Binder variants against the chaperone modulatory protein CbpM

The target is chaperone modulatory protein CbpM from Rhodobacterales, with this sequence: MKPATVQTAVVVSLSLDELCRFCQADRNWIIDLVEHGVLEPEGASVQSWQFHSVSIARAKKARRLNRDLGVNTAGVALVLDLLAEREEMLRRLAVLGDG

The starting binder is a 79-residue minibinder: MSRRIRERIKKLKSKPDEEKIKVIKVIFKIFAQIVKENPSLKDEILERLYEIVKEVFGDSPGFEEALREIIKELEELLQ

Predicted complex (target, then binder):
């Protein structure tokens, strides 16, 4: 029986094959993302990996950078981390503006 | 520069200059848009971009070429 998470977002654990299916992505592509730290599943091995459902959106974003802009996986990891840094800076500005 | 960003740059440094330039162009487009919407961040963003380019290319002979391409992209975005 699966317990419900009442006060937080739905948490879904996905296997590697399930994530590949949701993202329409090659298995080797997703493994490459994990190796570069773009995705951080639980588990000790490829066969036991458990991905949080937010990995779907992150993998799709990585795929767009790779396919549409020609950015290699090392570059995807860098770009995504710089985007997160930007969002934090903008969040701080919005807080100051609200006050 | 954060430790996480340094780790990402380390993996990028081993790539051919052509691949590095593609990555840097994307970063400049993102940061140029931030500057366009938030002009007060211009000096901070430019310093940040210079640090990234310097770390990615290091002493590579491609550094000046990368800067020229980046400046060209920046001029197009800030029109």

Every structure here is a prediction, and every statement about binding is inferred from those structures rather than measured.

1. Q: What happens when binder Val26, in helix 2, is swapped to Asn? A: The variant is predicted to bind far worse. Val26 rests against a hydrophobic patch formed by target Leu69, Val71 and Val79, and with Asn the model finds no reliable placement for the binder. Asn is similar in size but polar, so it probably pays for leaving water without finding a hydrogen-bond partner.

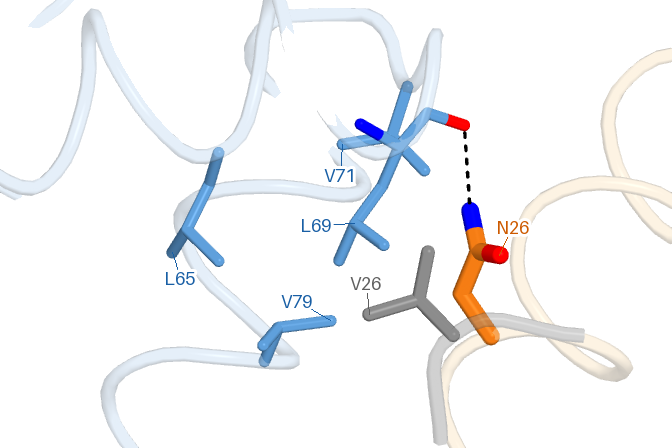
Val26 to Asn beside target Leu65, Leu69, Val71 and Val79, with the old side chain gray, the new one orange and the target's residues blue. Only one of the repeated predictions is pictured each time, with dashes for its possible hydrogen bonds; the text follows the consensus of the predictions, so the two can differ.

2. Q: How does Ile34 to Lys, further along helix 2, fare? A: This swap is computed to be unfavorable. Lys lies against target Arg86 just as Ile does, but binder Leu41 loses touch with target Met89. A positive charge beside an arginine is a likely cause. The starting binder remains the parent sequence.

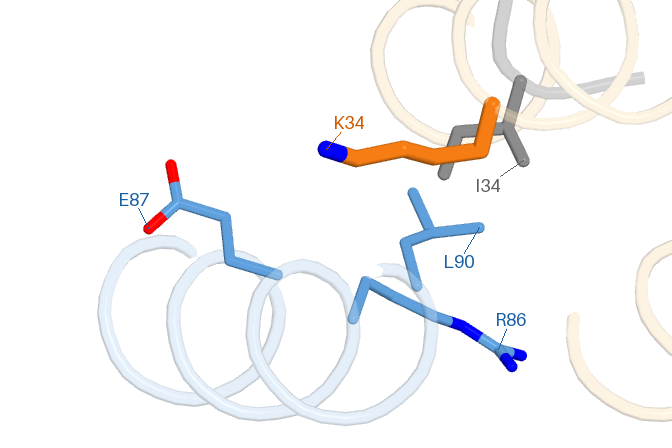
Ile34 to Lys, shown with target Arg86, Glu87 and Leu90.

3. Q: What about Ile5 to Tyr and Ile9 to Ala in helix 1, together with Ile27 to Val in helix 2? A: Predicted binding is much worse. All three isoleucines touch target Leu78, while Ile5 and Ile27 also reach Leu82, and Ile5 meets Asp81. The variant has no dependable docked structure. Enlarging one side chain and shrinking two may spoil the fit around those leucines, but no single swap can be blamed.

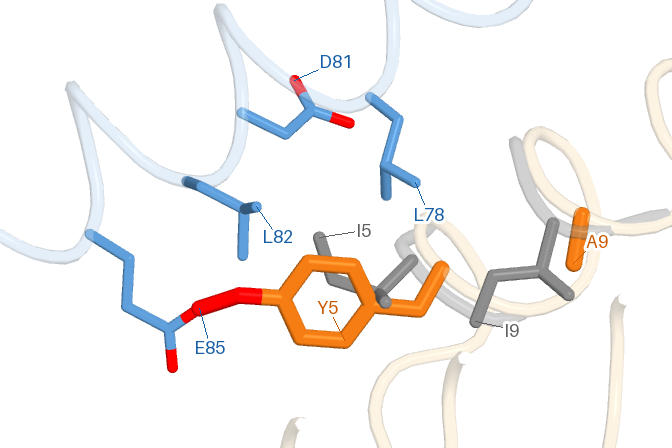
Ile5 to Tyr and Ile9 to Ala, with target Leu78, Asp81, Leu82 and Glu85.

4. Q: What comes of combining Ile5 to Leu and Arg8 to Val in helix 1 with Glu19 to Tyr in helix 2? A: The set is computed to be strongly unfavorable, and the binder's position becomes uncertain. In the parent sequence, Arg8 forms a salt bridge with target Asp81 and hydrogen-bonds to the backbone of His36 and Gly37, none of which a Val side chain can do. Glu19's hydrogen bond to target Asn72 and Ile5's fit against Leu78 and Leu82 are also at stake, so the cause cannot be singled out.

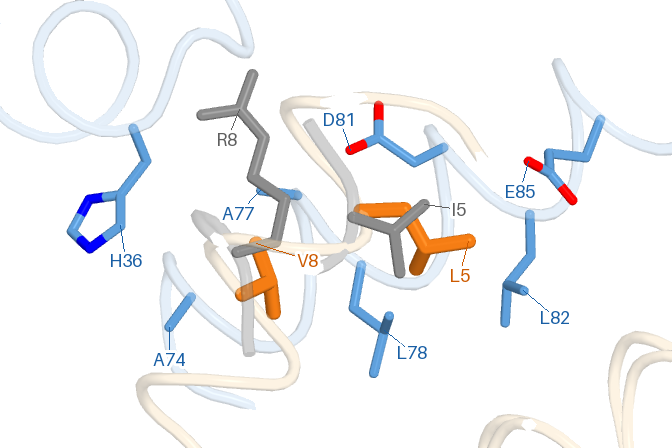
Arg8 to Val and Ile5 to Leu among target His36, Ala74, Ala77, Leu78, Asp81, Leu82 and Glu85.

5. Q: And Glu19 to Ser on its own? A: The binder is predicted to bind far worse. Glu19 hydrogen-bonds to Asn72 in a target loop, and the Ser variant cannot be docked with confidence. Ser is polar too, but it is uncharged and probably too short to take over that bond.

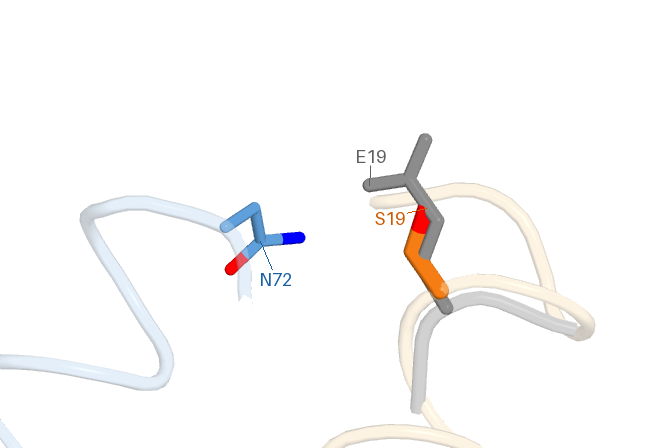
Glu19 to Ser next to target Asn72.

6. Q: What does Ile30 to Leu do in helix 2? A: Predicted binding stays about the same. Either side chain sits against target Leu83, and the two are equal in size and similarly hydrophobic, so the branching pattern seems to matter little here. The parent sequence keeps Ile30.

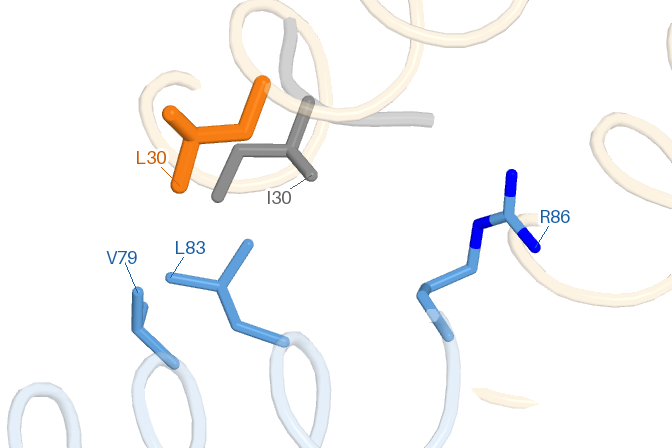
Ile30 to Leu, with target Val79, Leu83 and Arg86.

7. Q: What is the effect of Lys11 to Ala in helix 1? A: The swap is computed to be roughly neutral. Lys11 hydrogen-bonds to the backbone of target Glu35 and leans on His36, whereas Ala only grazes His36 and Ala74. A bond made by a flexible lysine may be worth little when water can replace it. The swap is not carried forward.

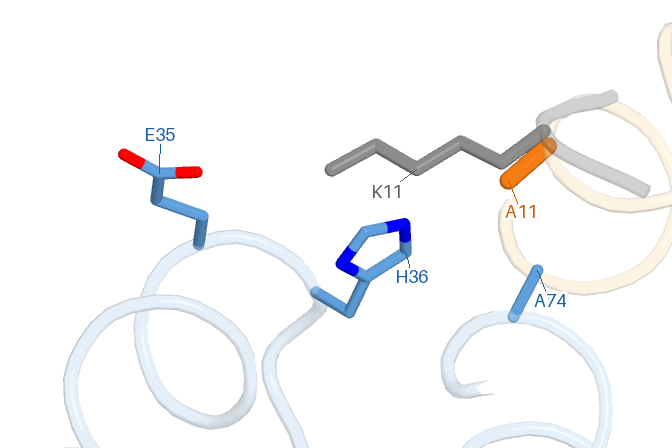
Lys11 to Ala near target Glu35, His36 and Ala74.

8. Q: How does the binder respond to Ile9 to Gln, also in helix 1? A: It is predicted to bind much worse. Ile9 covers target Leu78, and with Gln no trustworthy complex emerges. Together with variant 3, which includes Ala here, this suggests that the position needs a substantial hydrophobic side chain.

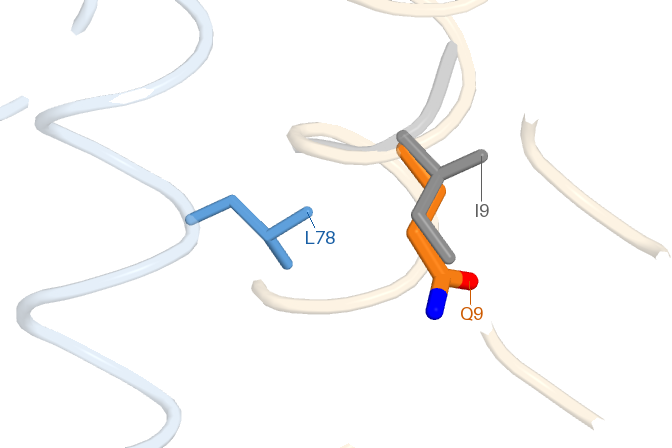
Ile9 to Gln facing target Leu78.

9. Q: How does the binder respond to Ile45 to Gln, in helix 3? A: It is predicted to bind far better. Ile45 only brushes target Met89, while Gln hydrogen-bonds to target Arg86. An underused hydrophobic side chain thus gives way to an amide that can accept a bond from arginine, which plausibly explains the gain. It comes despite the loss of the salt bridge between binder Arg4 and target Glu40. This variant becomes the parent sequence.

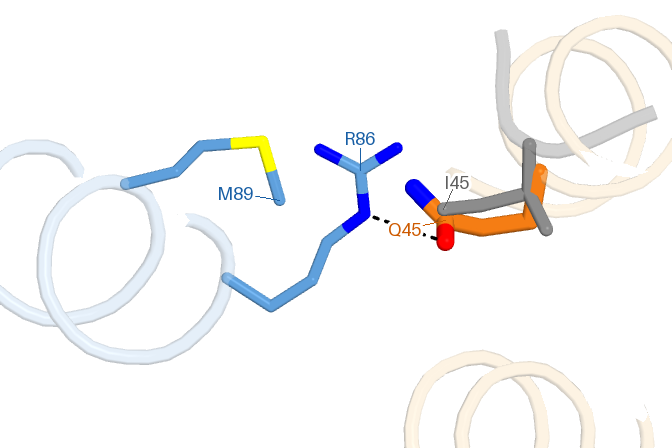
Ile45 to Gln, with target Arg86 and Met89.

10. Q: What follows from Ile30 to Tyr in helix 2? A: Little changes in predicted binding. Tyr keeps the contact with target Leu83. Elsewhere, binder Arg4 regains its salt bridge to target Glu40 and binder Lys15 meets target Asn72, while binder Lys22 leaves target Gly70. Position 30 seems to have room for a ring without profiting from it, and Ile stays.

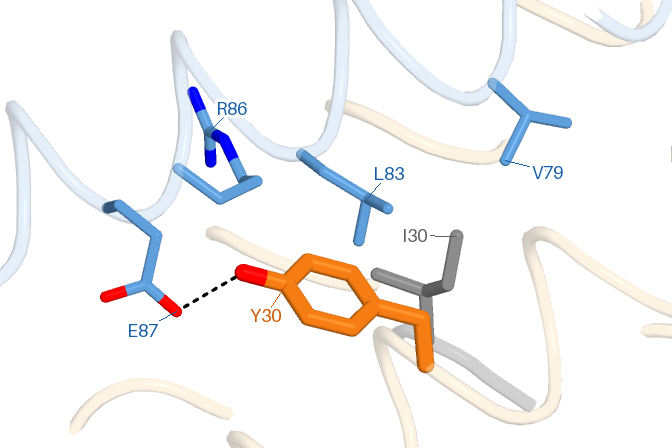
Ile30 to Tyr beside target Val79, Leu83, Arg86 and Glu87.

11. Q: What happens with Arg48 to Leu in helix 3? A: The swap is computed to be favorable. Arg48 forms a salt bridge with target Glu85, but also lies against the like-charged Arg86. Leu gives up the bridge and keeps the Arg86 contact, so relief from repulsion may outweigh the loss. Binder Phe31 also gains contact with target Leu82, and binder Arg4 pairs with target Glu40 again. Leu48 joins Gln45 in the parent sequence.

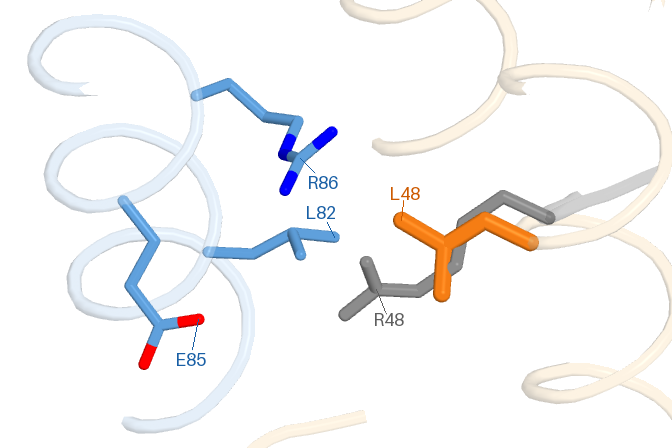
Arg48 to Leu, shown with target Leu82, Glu85 and Arg86.

12. Q: What about Lys15 to Glu, in the loop after helix 1, plus Val23 to Ala and Ile34 to Val in helix 2? A: Together they are predicted to bind better. Where Lys15 merely touches target Asn72, Glu hydrogen-bonds to it and reaches Ala74. Binder Glu19 loses its own bond to Asn72 but stays in contact. Ala23 still faces target Gly75, and Val34 still meets target Arg86 and Leu90.

Binder Leu12 and Ile27 gain contacts with target Gly75 and Val79 respectively, while binder Leu48 parts from Arg86. The smaller side chains may let the helices settle closer, though the credit cannot be divided among the swaps. All three enter the parent sequence.

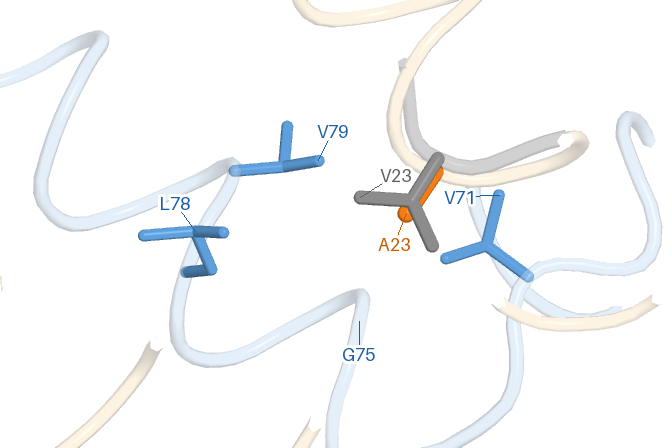
Val23 to Ala, with target Val71, Gly75, Leu78 and Val79.

13. Q: How does Ile27 to Val fare alone? A: It is computed to make little difference. Val loses the contact with target Val79 but still touches Leu78 and Leu82, which appears to be enough. This hints that the helix 1 swaps are the trouble in variant 3, although the parent sequence differs there. Ile27 is retained.

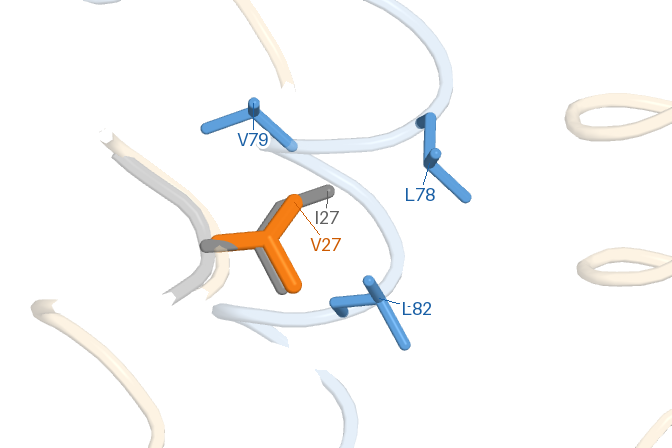
Ile27 to Val against target Leu78, Val79 and Leu82.

14. Q: What does Ile24 to Met do in helix 2? A: The variant is predicted to bind about as well as the parent sequence, which stays unchanged. Neither side chain makes lasting contact with the target, so exchanging one hydrophobic residue for another has little to act on.

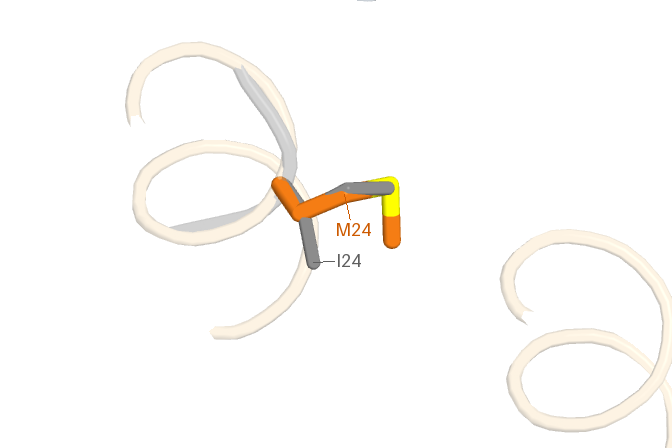
Ile24 to Met, with no target residue close enough to draw.

15. Q: What comes of Val26 to Phe, in the same helix? A: This is computed to be highly unfavorable. Phe keeps Val's contacts with target Leu69 and Val79 and adds Leu65, but binder Ala23 loses target Gly75 and binder Phe31 loses target Arg86. The ring probably props helix 2 away from the surface. Taken with the Asn result, this suggests that the site calls for a side chain both small and nonpolar.

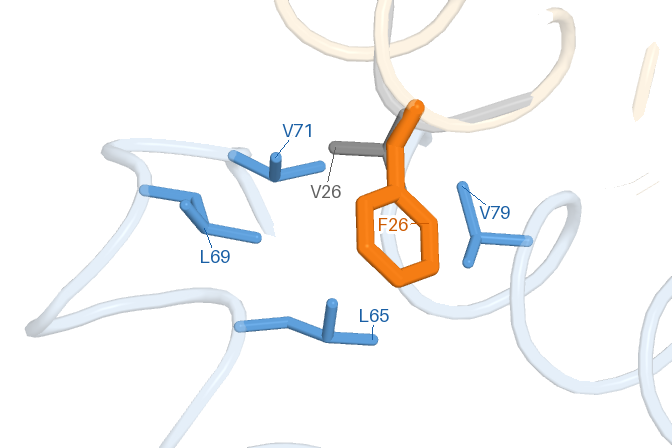
Val26 to Phe among target Leu65, Leu69, Val71 and Val79.

16. Q: And binder Leu74 to Phe, in helix 4? A: Predicted binding is essentially unchanged. Neither Leu nor Phe engages the target consistently, and the binder seems to accommodate the larger side chain. The swap is set aside.

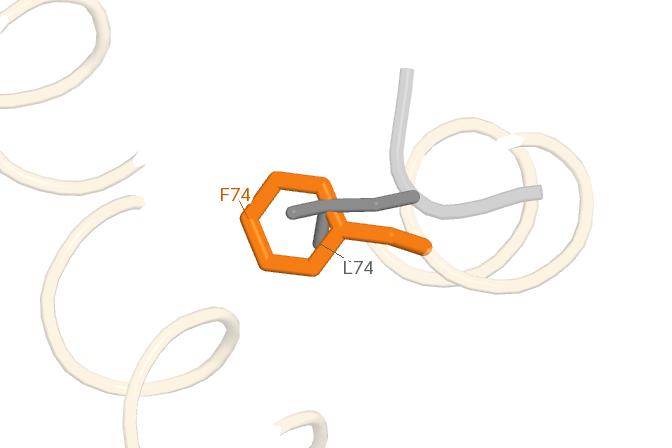
Binder Leu74 to Phe, with no target residue within drawing range.

17. Q: What is the effect of Lys22 to Trp in helix 2? A: The variant is predicted to bind far worse. Lys22 lies against Gly70 in a target loop, and with Trp the model cannot settle on a binding arrangement. A slender, flexible lysine can follow the loop's backbone, while a broad indole ring may crowd it, though the contacts cannot confirm this.

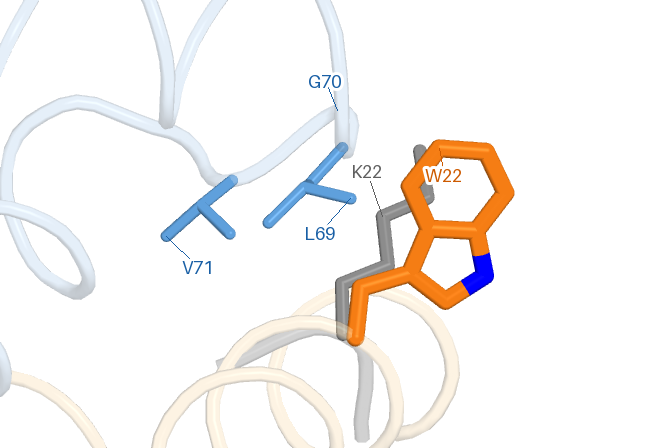
Lys22 to Trp beside target Leu69, Gly70 and Val71.

18. Q: What follows from Ser14 to Glu in helix 1, Lys54 to Thr in helix 3 and Leu67 to Arg in helix 4? A: The combination is computed to be about neutral. None of these positions holds a persistent contact with the target before or after, which may be why the changes in charge hardly register. None is carried forward.

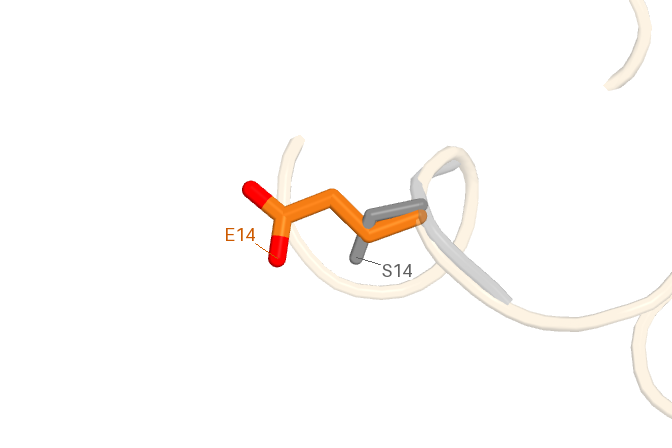
Ser14 to Glu, with no target residue near enough to show.

19. Q: What happens with binder Ile70 to Phe in helix 4? A: It is predicted to bind much as the parent sequence does. Neither residue has a stable contact with the target. Binder Glu15 slips off target Ala74, a change that the local contacts do not explain and that carries no evident cost. Ile70 stays.

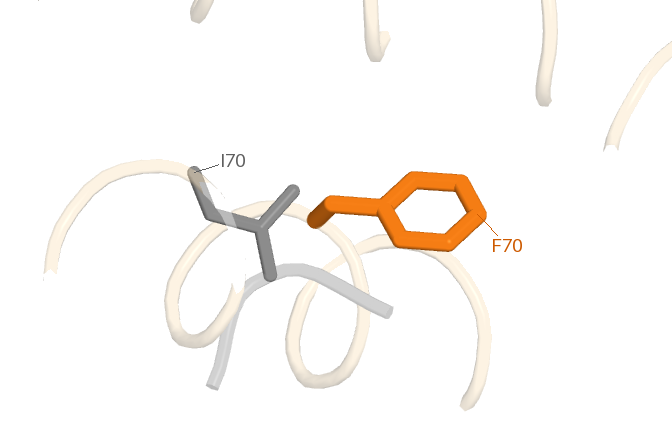
Binder Ile70 to Phe, with no target residue close enough to appear.

The best design is variant 12, which carries Lys15 to Glu, Val23 to Ala, Ile34 to Val, Ile45 to Gln and Arg48 to Leu. It is predicted to bind far better than the starting binder, through a confidently modelled interface.

Its sequence is: MSRRIRERIKKLKSEPDEEKIKAIKVIFKIFAQVVKENPSLKDEQLELLYEIVKEVFGDSPGFEEALREIIKELEELLQ

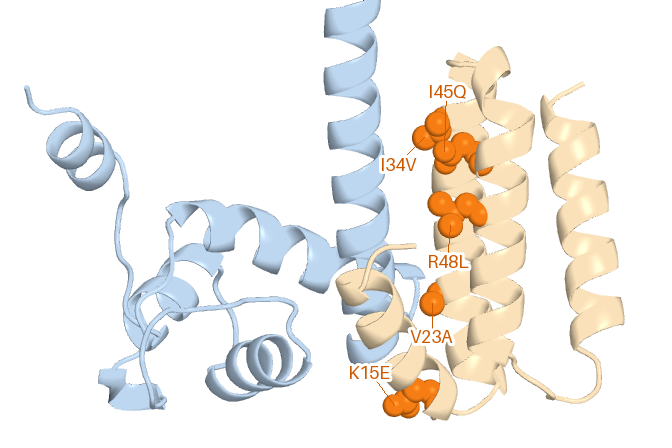
The whole final complex, with the target pale blue, the binder pale orange and the side chains that differ from the start as orange spheres.

Q: What does this target want from a binder? A: The predictions favor hydrophobic cover for target Leu78, Val79, Leu82 and Leu83, supplied by binder Ile5, Ile9, Ile27, Ile30, Phe31 and Ile52. Position 27 also tolerates Val, and position 30 takes Leu or Tyr. They favor a compact nonpolar residue at 26, against target Leu69 and Val79. Small Ala23 opposite target Gly75 and Val34 beside target Arg86 and Leu90 fit as well, though these are tested only in combination.

Around this core, the predictions favor well-placed polar partners. Target Arg86 is best served by a hydrogen-bond acceptor such as Gln45, with uncharged Leu48 nearby. Target Asn72 is met by glutamates at binder positions 15 and 19. Binder Arg4 and Arg8 pair with target Asp81, and Arg4 also with Glu40, though neither arginine is tested alone.

The predictions argue against Asn or Phe at 26, Gln at 9, Ser at 19, Trp at 22, and positive charge near target Arg86 at 34 or 48. The swaps tried at Lys11 and at positions away from the interface bring little predicted change.